# Minibinder variants against an allene oxide cyclase barrel-like protein

The target was an allene oxide cyclase barrel-like domain-containing protein from Streptomycetaceae. Its site combined strand residues, neighbouring loops and a short helix. A 78-residue minibinder met this surface mainly through helix 1, with further contacts from helix 5. All structures and outcomes here were computed, and no affinity was measured.

Target sequence: MSGDANTEISFNGLKEISHIEMHLPESGKEGPGTTVTFYCELLDADGRQIGKTVEGFGQVYLDPADKRVKELVTATDELADGSIFWTGVIDIESIIKGEPQIARAFGTSGRYRGKVGTRSLTIVGREDATTTVFTTEISLTD

Starting binder: KLTSEEALVAIYFIWRKLMAAKTEEEAEKIKEKLKEVISSVSNVDYDFDKLEAMNLEEFKDFFKSDEFEKLLEEIRKQ

Co-folded model of the target and the binder:
């Protein structure tokens, strides 16, 4: 048995309300090089806010390996008991179909420090031009 | 004229607008933009008649369809 308080940590069925701003590249045209900034509220299954996502940043590109539109994202979840950095590649064509997208997650402070795992996103819908809702799963272990 | 790369990313922006759309009027404007983008890619020929007939909800569902995936593949090949 580990000497740490929690060897495995899970957040299941979180609702992520993501406030997203798209930034066109220097060309001024929608296309590769578009960047994204965002922040989120993170709600539990009962609708209670348990944290927020800060320093969200993404880059839209065409992946030369499969010619699919991708977004490289990084962000930090700030929770009551610590923080979790996450980064991954979102396959845009897959997320449109409702497929979960999986990022790598790294506990950066508090309860989560030193733990690693995954942070998923599955699109639920868009409430308006700047607001996208996801369901999110977080799974960390030593 | 758009490169394949520019068109694929532009279609992502179109999808984002469509998912936020709430009225048939918004849907019609978005269809026009989608047609413009697809028509701008060399050697891609797509029959827009079915698209024109869709209502907002059908149009949203189209982006999840096999037909749409095949269209993306055609654009991707250019």
């Amino acid at each position: 048995m580990s000497g740490d308080a929690n060897t495995e940590i899970s957040f299941n069925g979180l609702k992520e309300i993501s406030h997203i701003e798209m930034h066109l590249p220097e060309s001024g045209k929608e296309g590769p090089g578009t960047t994204v900034t965002f922040y989120c509220e993170l709600l539990d299954a009962d609708g209670r806010q348990i944290g927020k996502t800060v320093e969200g940043f993404g880059q839209v590109y065409l992946d030369p390996a499969d010619k699919r539109v991708k977004e490289l994202v990084t962000a930090t979840d700030e929770l009551a008991d610590g923080s979790i950095f996450w980064t991954g590649v979102i396959d845009i064509e897959s997320i449109i179909k409702g497929e979960p997208q999986i990022a790598r997650a790294f506990g950066t402070s508090g309860r989560y420090r030193g733990k690693v795992g995954t942070r998923s996103l599955t699109i639920v819908g868009r409430e308006d031009a700047t607001t996208t809702v996801f369901t999110t799963e977080i799974s960390l272990t030593d | 004229k758009l490169t394949s790369e520019e068109a694929l990313v532009a279609i992502y922006f179109i999808w984002r607008k469509l998912m936020a759309a709430k009225t048939e009027e918004e849907a019609e404007k978005i269809k026009e933009k989608l047609k413009e983008v697809i028509s701008s890619v060399s050697n891609v020929d797509y029959d827009f008649d079915k698209l024109e007939a869709m209502n907002l909800e059908e149009f949203k569902d189209f982006f999840k369809s096999d037909e749409f995936e095949k269209l993306l593949e055609e654009i991707r090949k250019q």

Each variant was made from, and compared with, the best design so far.

## Helix 1 and its flanking contacts

Glu5Leu gave a poorer predicted binder. Leucine lay against the target's Pro32 and Leu62, just as glutamate had, so the more hydrophobic side chain found no new partner. Elsewhere, binder Tyr12 lost contact with target Val60.

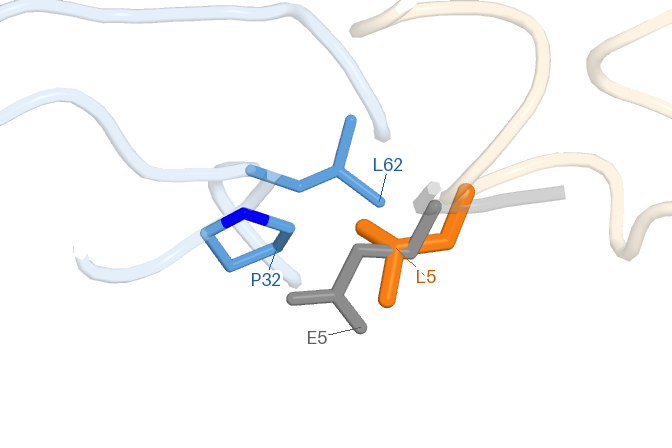
Glu5Leu beside Pro32 and Leu62, with the old side chain in gray, the new one in orange and target residues in blue. These views use one predicted model apiece and draw its polar contacts as dashes; the text follows the consensus of the predictions, so the two can differ.

Phe13His + Lys22Pro was a much poorer predicted binder. Phe13 had rested among the target's Met22, Leu24, Glu30 and Thr34. The smaller, more polar histidine hydrogen-bonded to Thr34 but no longer reached Leu24. In the binder's loop, proline gave up the hydrogen bond from Lys22 to the backbone of target Glu127. Either loss could have mattered.

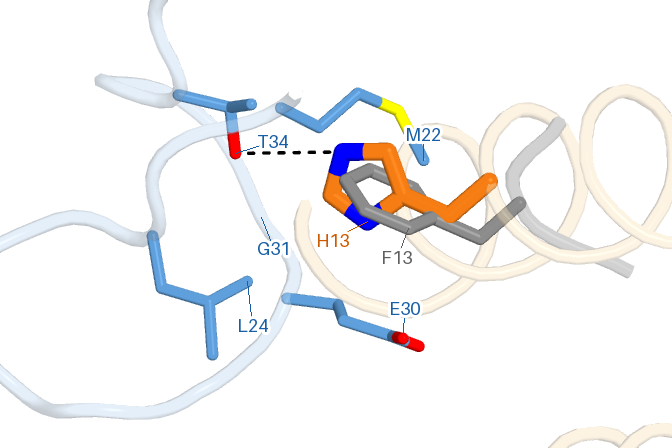
Phe13His among target Met22, Leu24, Glu30 and Thr34.

Tyr12Arg + Ala20His also produced a far poorer predicted binder. Tyr12 had covered the target's Met22, Val60 and Ile92 and hydrogen-bonded to its Glu71, while Ala20 sat against target Arg126 and Asp128. The variant could not be placed reliably on the target. A charge in a largely hydrophobic patch, or extra bulk at position 20, may have been responsible.

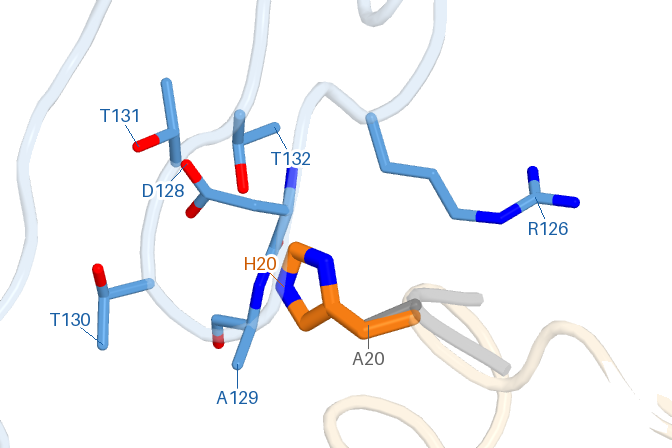
Ala20His near target Arg126 and Asp128.

With Phe13Leu + Arg16Asn, the design became a poorer predicted binder. Leucine kept the target's Met22 and Glu30 but lost Leu24 and Thr34. Asparagine removed the positive charge that Arg16 had held close to target Arg126, retained the backbone hydrogen bond to that residue and added another. Any benefit may have been outweighed by the missing ring at position 13.

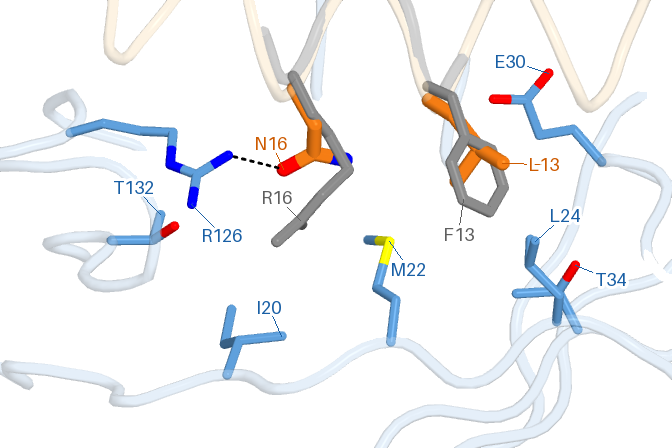
Phe13Leu + Arg16Asn with target Met22, Leu24, Thr34 and Arg126.

Leu8Phe + Lys17Met made a much poorer predicted binder. Leu8 had leaned on target Leu62, whereas Lys17 only grazed target Glu30 and Arg126. No dependable arrangement of the complex emerged, so the new contacts were unknown. The ring may have been too bulky for position 8, though the two mutations were not separated.

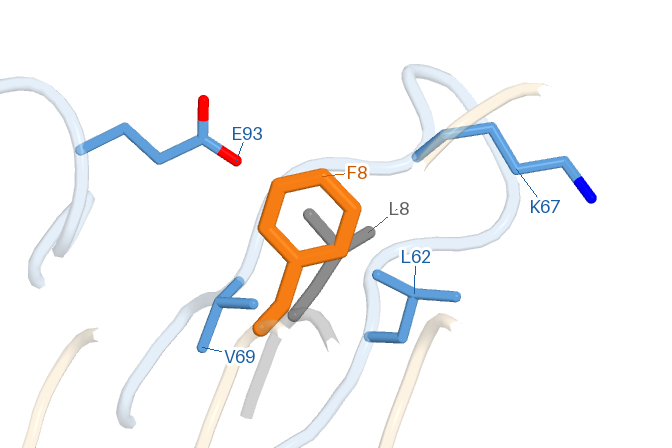
Leu8Phe near target Leu62, Lys67 and Val69.

Val9Ile + Tyr12Leu was about as good a predicted binder as the starting design. Isoleucine kept valine's contacts with the target's Gly31, Pro32 and Val69 and also reached Val60. Leu12 touched only target Ile92, without tyrosine's hydrogen bond to Glu71, and binder Leu8 lost target Leu62. A gain at position 9 may have offset these losses. The starting design was kept.

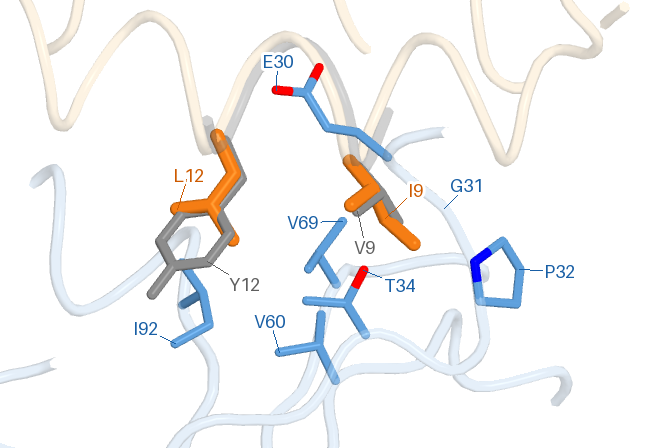
Val9Ile + Tyr12Leu with target Pro32, Val60, Val69 and Ile92.

## Helix 5 and the polar edge

Phe13Leu + Arg76Tyr was a far poorer predicted binder. Leu13 again fell short of the target's Leu24 and Thr34. Arg76, although near the like-charged target Arg68, had formed a salt bridge with target Glu93 and a hydrogen bond to the backbone of target Lys67. Tyrosine merely rested against Lys67. The drop was larger than with Phe13Leu + Arg16Asn, suggesting that these polar links were useful.

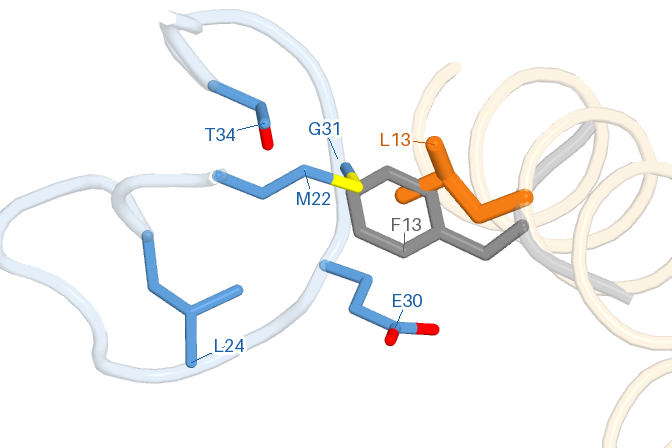
Phe13Leu near target Met22, Leu24, Glu30 and Thr34.

Glu69Thr gave a better predicted binder. Glutamate's salt bridge with target Lys97 became a hydrogen bond from threonine. That exchange alone did not explain the gain, although a neutral side chain might sit more comfortably near the acidic target Glu93. This variant became the best design so far.

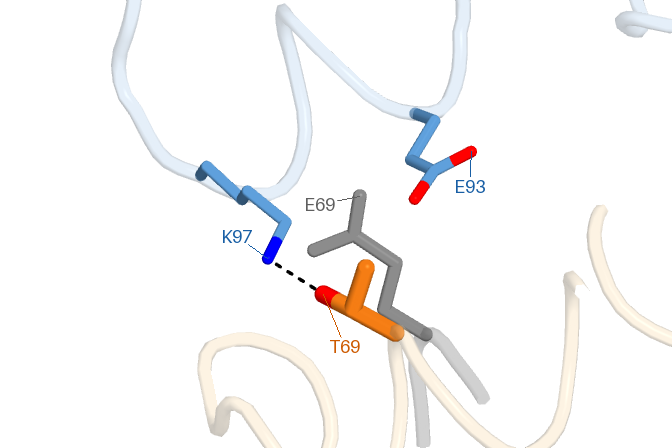
Glu69Thr beside target Glu93 and Lys97.

## The hydrophobic face and nearby helix 4

Val9Leu + Phe13Leu yielded a poorer predicted binder. In the best design so far, Val9 touched the target's Gly31, Pro32, Val60 and Val69. Leucine, which branches farther from the backbone, kept only Gly31 and Val69. Leu13 once more lost target Leu24 and Thr34, so packing thinned at both positions.

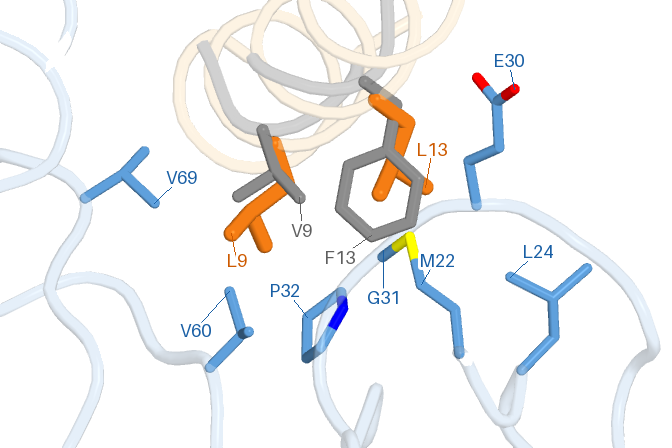
Val9Leu + Phe13Leu with target Met22, Leu24, Pro32, Val60 and Val69.

Trp15Phe was a poorer predicted binder too. Tryptophan had spanned the target's Ile96 and Ile123, while phenylalanine reached only Ile96. The larger double ring appeared to be needed to cover both hydrophobic side chains.

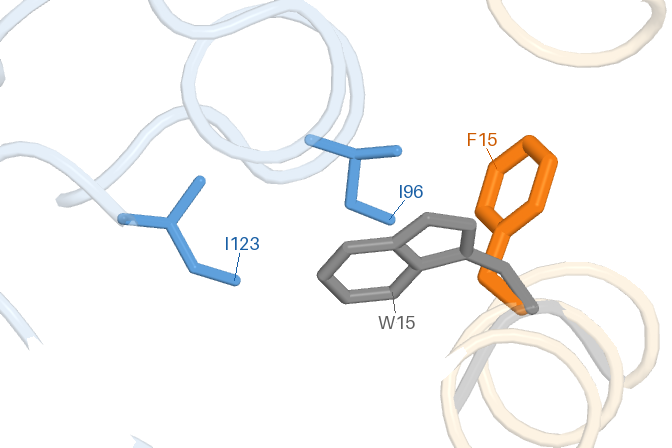
Trp15Phe beside target Ile96 and Ile123.

Tyr12Gln + Phe63Trp resulted in a poorer predicted binder. Glutamine stayed against target Ile92 and touched Val69, but lost tyrosine's hydrogen bond to target Glu71, which instead formed a salt bridge with binder Arg16. On helix 4, Phe63 had only brushed target Ile96, and tryptophan did little more, skimming Ile96 and Lys97. The clearer contact change was at position 12, though its effect was not isolated.

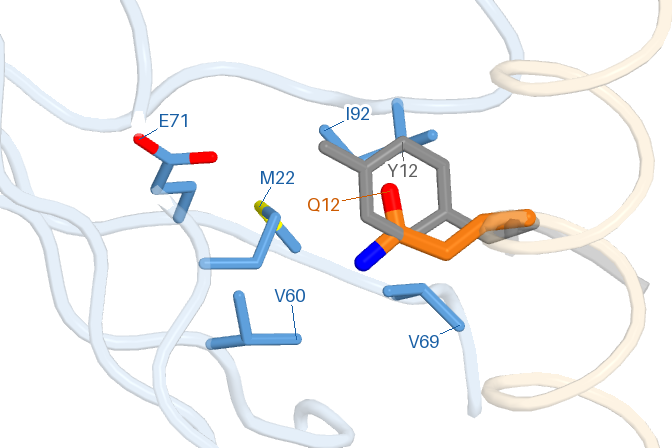
Tyr12Gln among target Val60, Val69, Glu71 and Ile92.

Lys64Val made a poorer predicted binder. Lysine had made only glancing contact with the target's Ile96 and Lys97, and valine settled against both. The closer packing did not account for the result. Valine's low helix propensity was one possible cost.

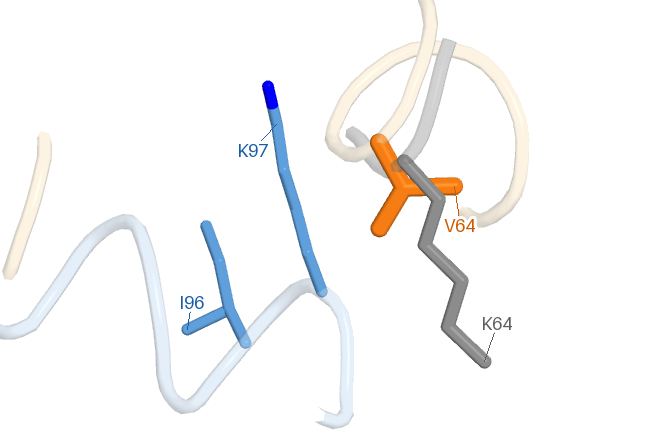
Lys64Val beside target Ile96 and Lys97.

## Along helix 1, from the target's Pro32 to its Arg126

Val9Ile + Arg16Leu was a better predicted binder. Isoleucine touched the target's Gly31, Pro32 and Val69, though not Val60 in this model. Leu16 kept the packing and backbone hydrogen bond with target Arg126 and shed arginine's like charge, but lost target Met22. Binder Ala20 also lost contact with Arg126. Relief of charge repulsion was a plausible reason for the gain, but neither mutation was tested alone. Both were carried forward alongside Glu69Thr.

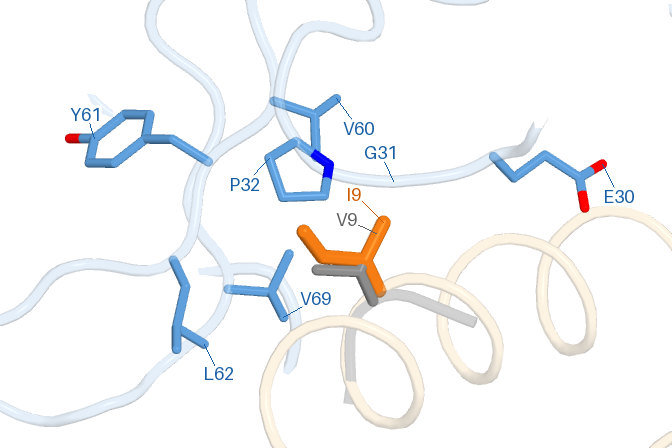
Val9Ile with target Gly31, Pro32, Val60 and Val69.

Leu8Tyr gave a much poorer predicted binder. Where leucine had met target Leu62, tyrosine lay against target Arg68 and Val69 and hydrogen-bonded to Glu93. Meanwhile, binder Tyr12 lost both its contact with target Val60 and its hydrogen bond to Glu71. As the Leu8Phe-containing variant had hinted, an aromatic ring seemed to fit badly here, perhaps disturbing the next turn of the helix.

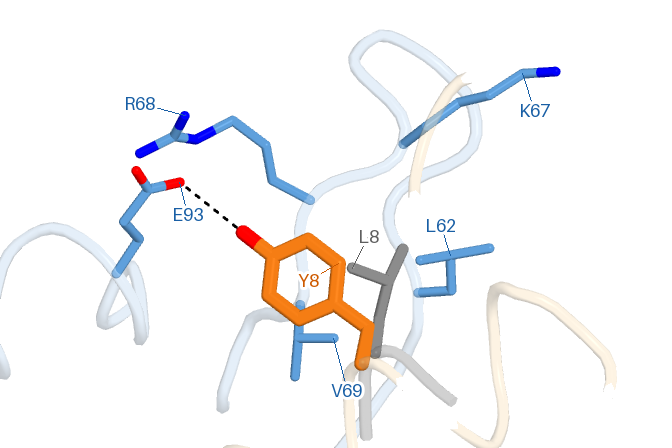
Leu8Tyr among target Leu62, Arg68, Val69 and Glu93.

With Glu5His, the design was a poorer predicted binder. Histidine kept target Leu62 but lost Pro32. Since leucine had kept both and still fared worse, packing alone did not explain the preference for glutamate. Its negative charge may have suited the start of the helix.

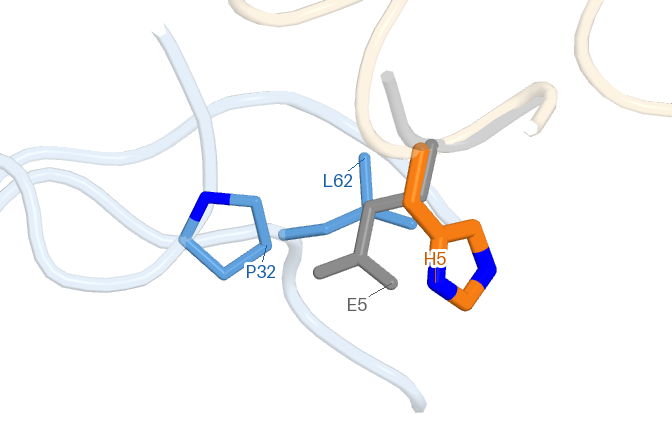
Glu5His near target Pro32 and Leu62.

Ile9Asp produced a poorer predicted binder. Aspartate remained against the target's Gly31 and Pro32 but no longer reached Val69, and binder Tyr12 lost its hydrogen bond to target Glu71. Contacts gained elsewhere, including binder Leu16 with target Met22, did not compensate. A short, charged side chain was probably ill suited to this nonpolar surface.

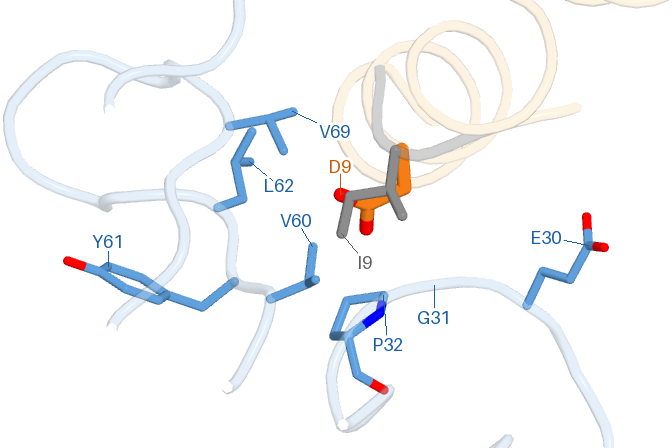
Ile9Asp with target Gly31, Pro32 and Val69.

Ala10Met + Met19Leu was a better predicted binder. Alanine had no lasting contact with the target, whereas the longer methionine reached its Lys29. Leu19 lay against target Arg126 as Met19 had. In addition, binder Trp15 picked up target Ile95, and binder Thr69 gained a hydrogen bond to target Glu93. The broader interface may have explained the gain, which could not be assigned to either mutation. Both were kept.

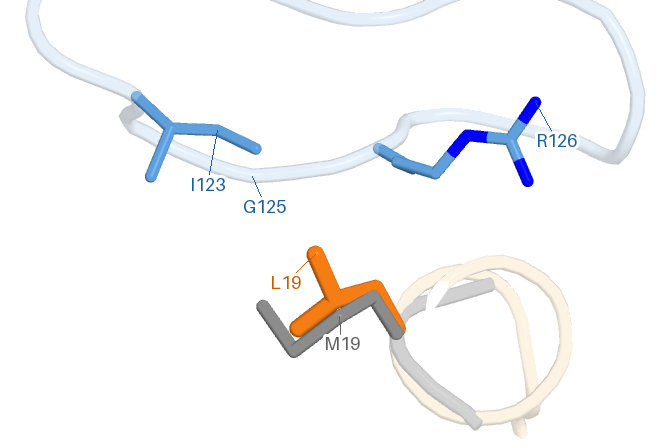
Met19Leu near target Ile123, Gly125 and Arg126.

## The resulting complex

The best design overall carried Val9Ile + Ala10Met + Arg16Leu + Met19Leu + Glu69Thr. It was a far better predicted binder than the starting design, and its interface was modelled with confidence.

Final binder: KLTSEEALIMIYFIWLKLLAAKTEEEAEKIKEKLKEVISSVSNVDYDFDKLEAMNLEEFKDFFKSDEFTKLLEEIRKQ

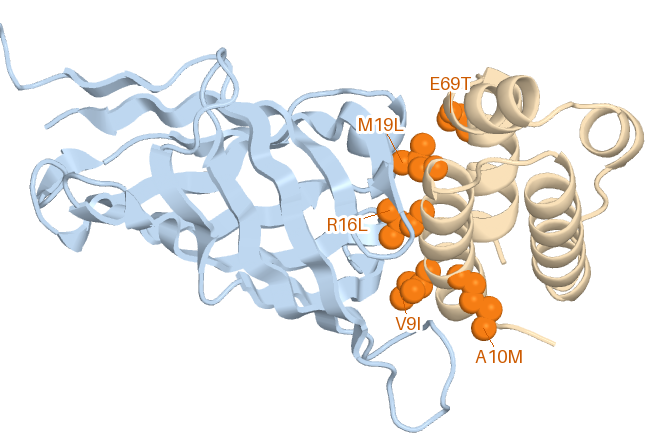
The whole final complex, with the target in pale blue, the binder in pale orange and side chains that differ from the start as orange spheres.

## What the target wants from a binder

The predictions favored a largely hydrophobic face on helix 1. This meant leucine at position 8 against target Leu62, a β-branched valine or isoleucine at 9 against target Pro32 and Val69, phenylalanine at 13 over target Met22 and Thr34, and tryptophan at 15 across target Ile96 and Ile123. Tyrosine at 12 combined packing with a hydrogen bond to target Glu71, although leucine was tolerated there alongside Ile9. Leucines at 16 and 19 against target Arg126, and methionine at 10 reaching target Lys29, were favored as parts of paired mutations.

Around that face, the predictions favored polar residues: glutamate at 5, lysine at 64 and threonine at 69, near target Glu93 and Lys97. With less direct evidence, they supported keeping binder Lys22 for the backbone of target Glu127 and binder Arg76 for target Glu93.

The changes to avoid, on these predictions, were an aromatic ring at 8, aspartate at 9, a smaller ring at 15 and valine at 64. Paired mutations also cautioned against smaller side chains at 13, arginine or glutamine at 12, and a positive charge at 16 beside target Arg126.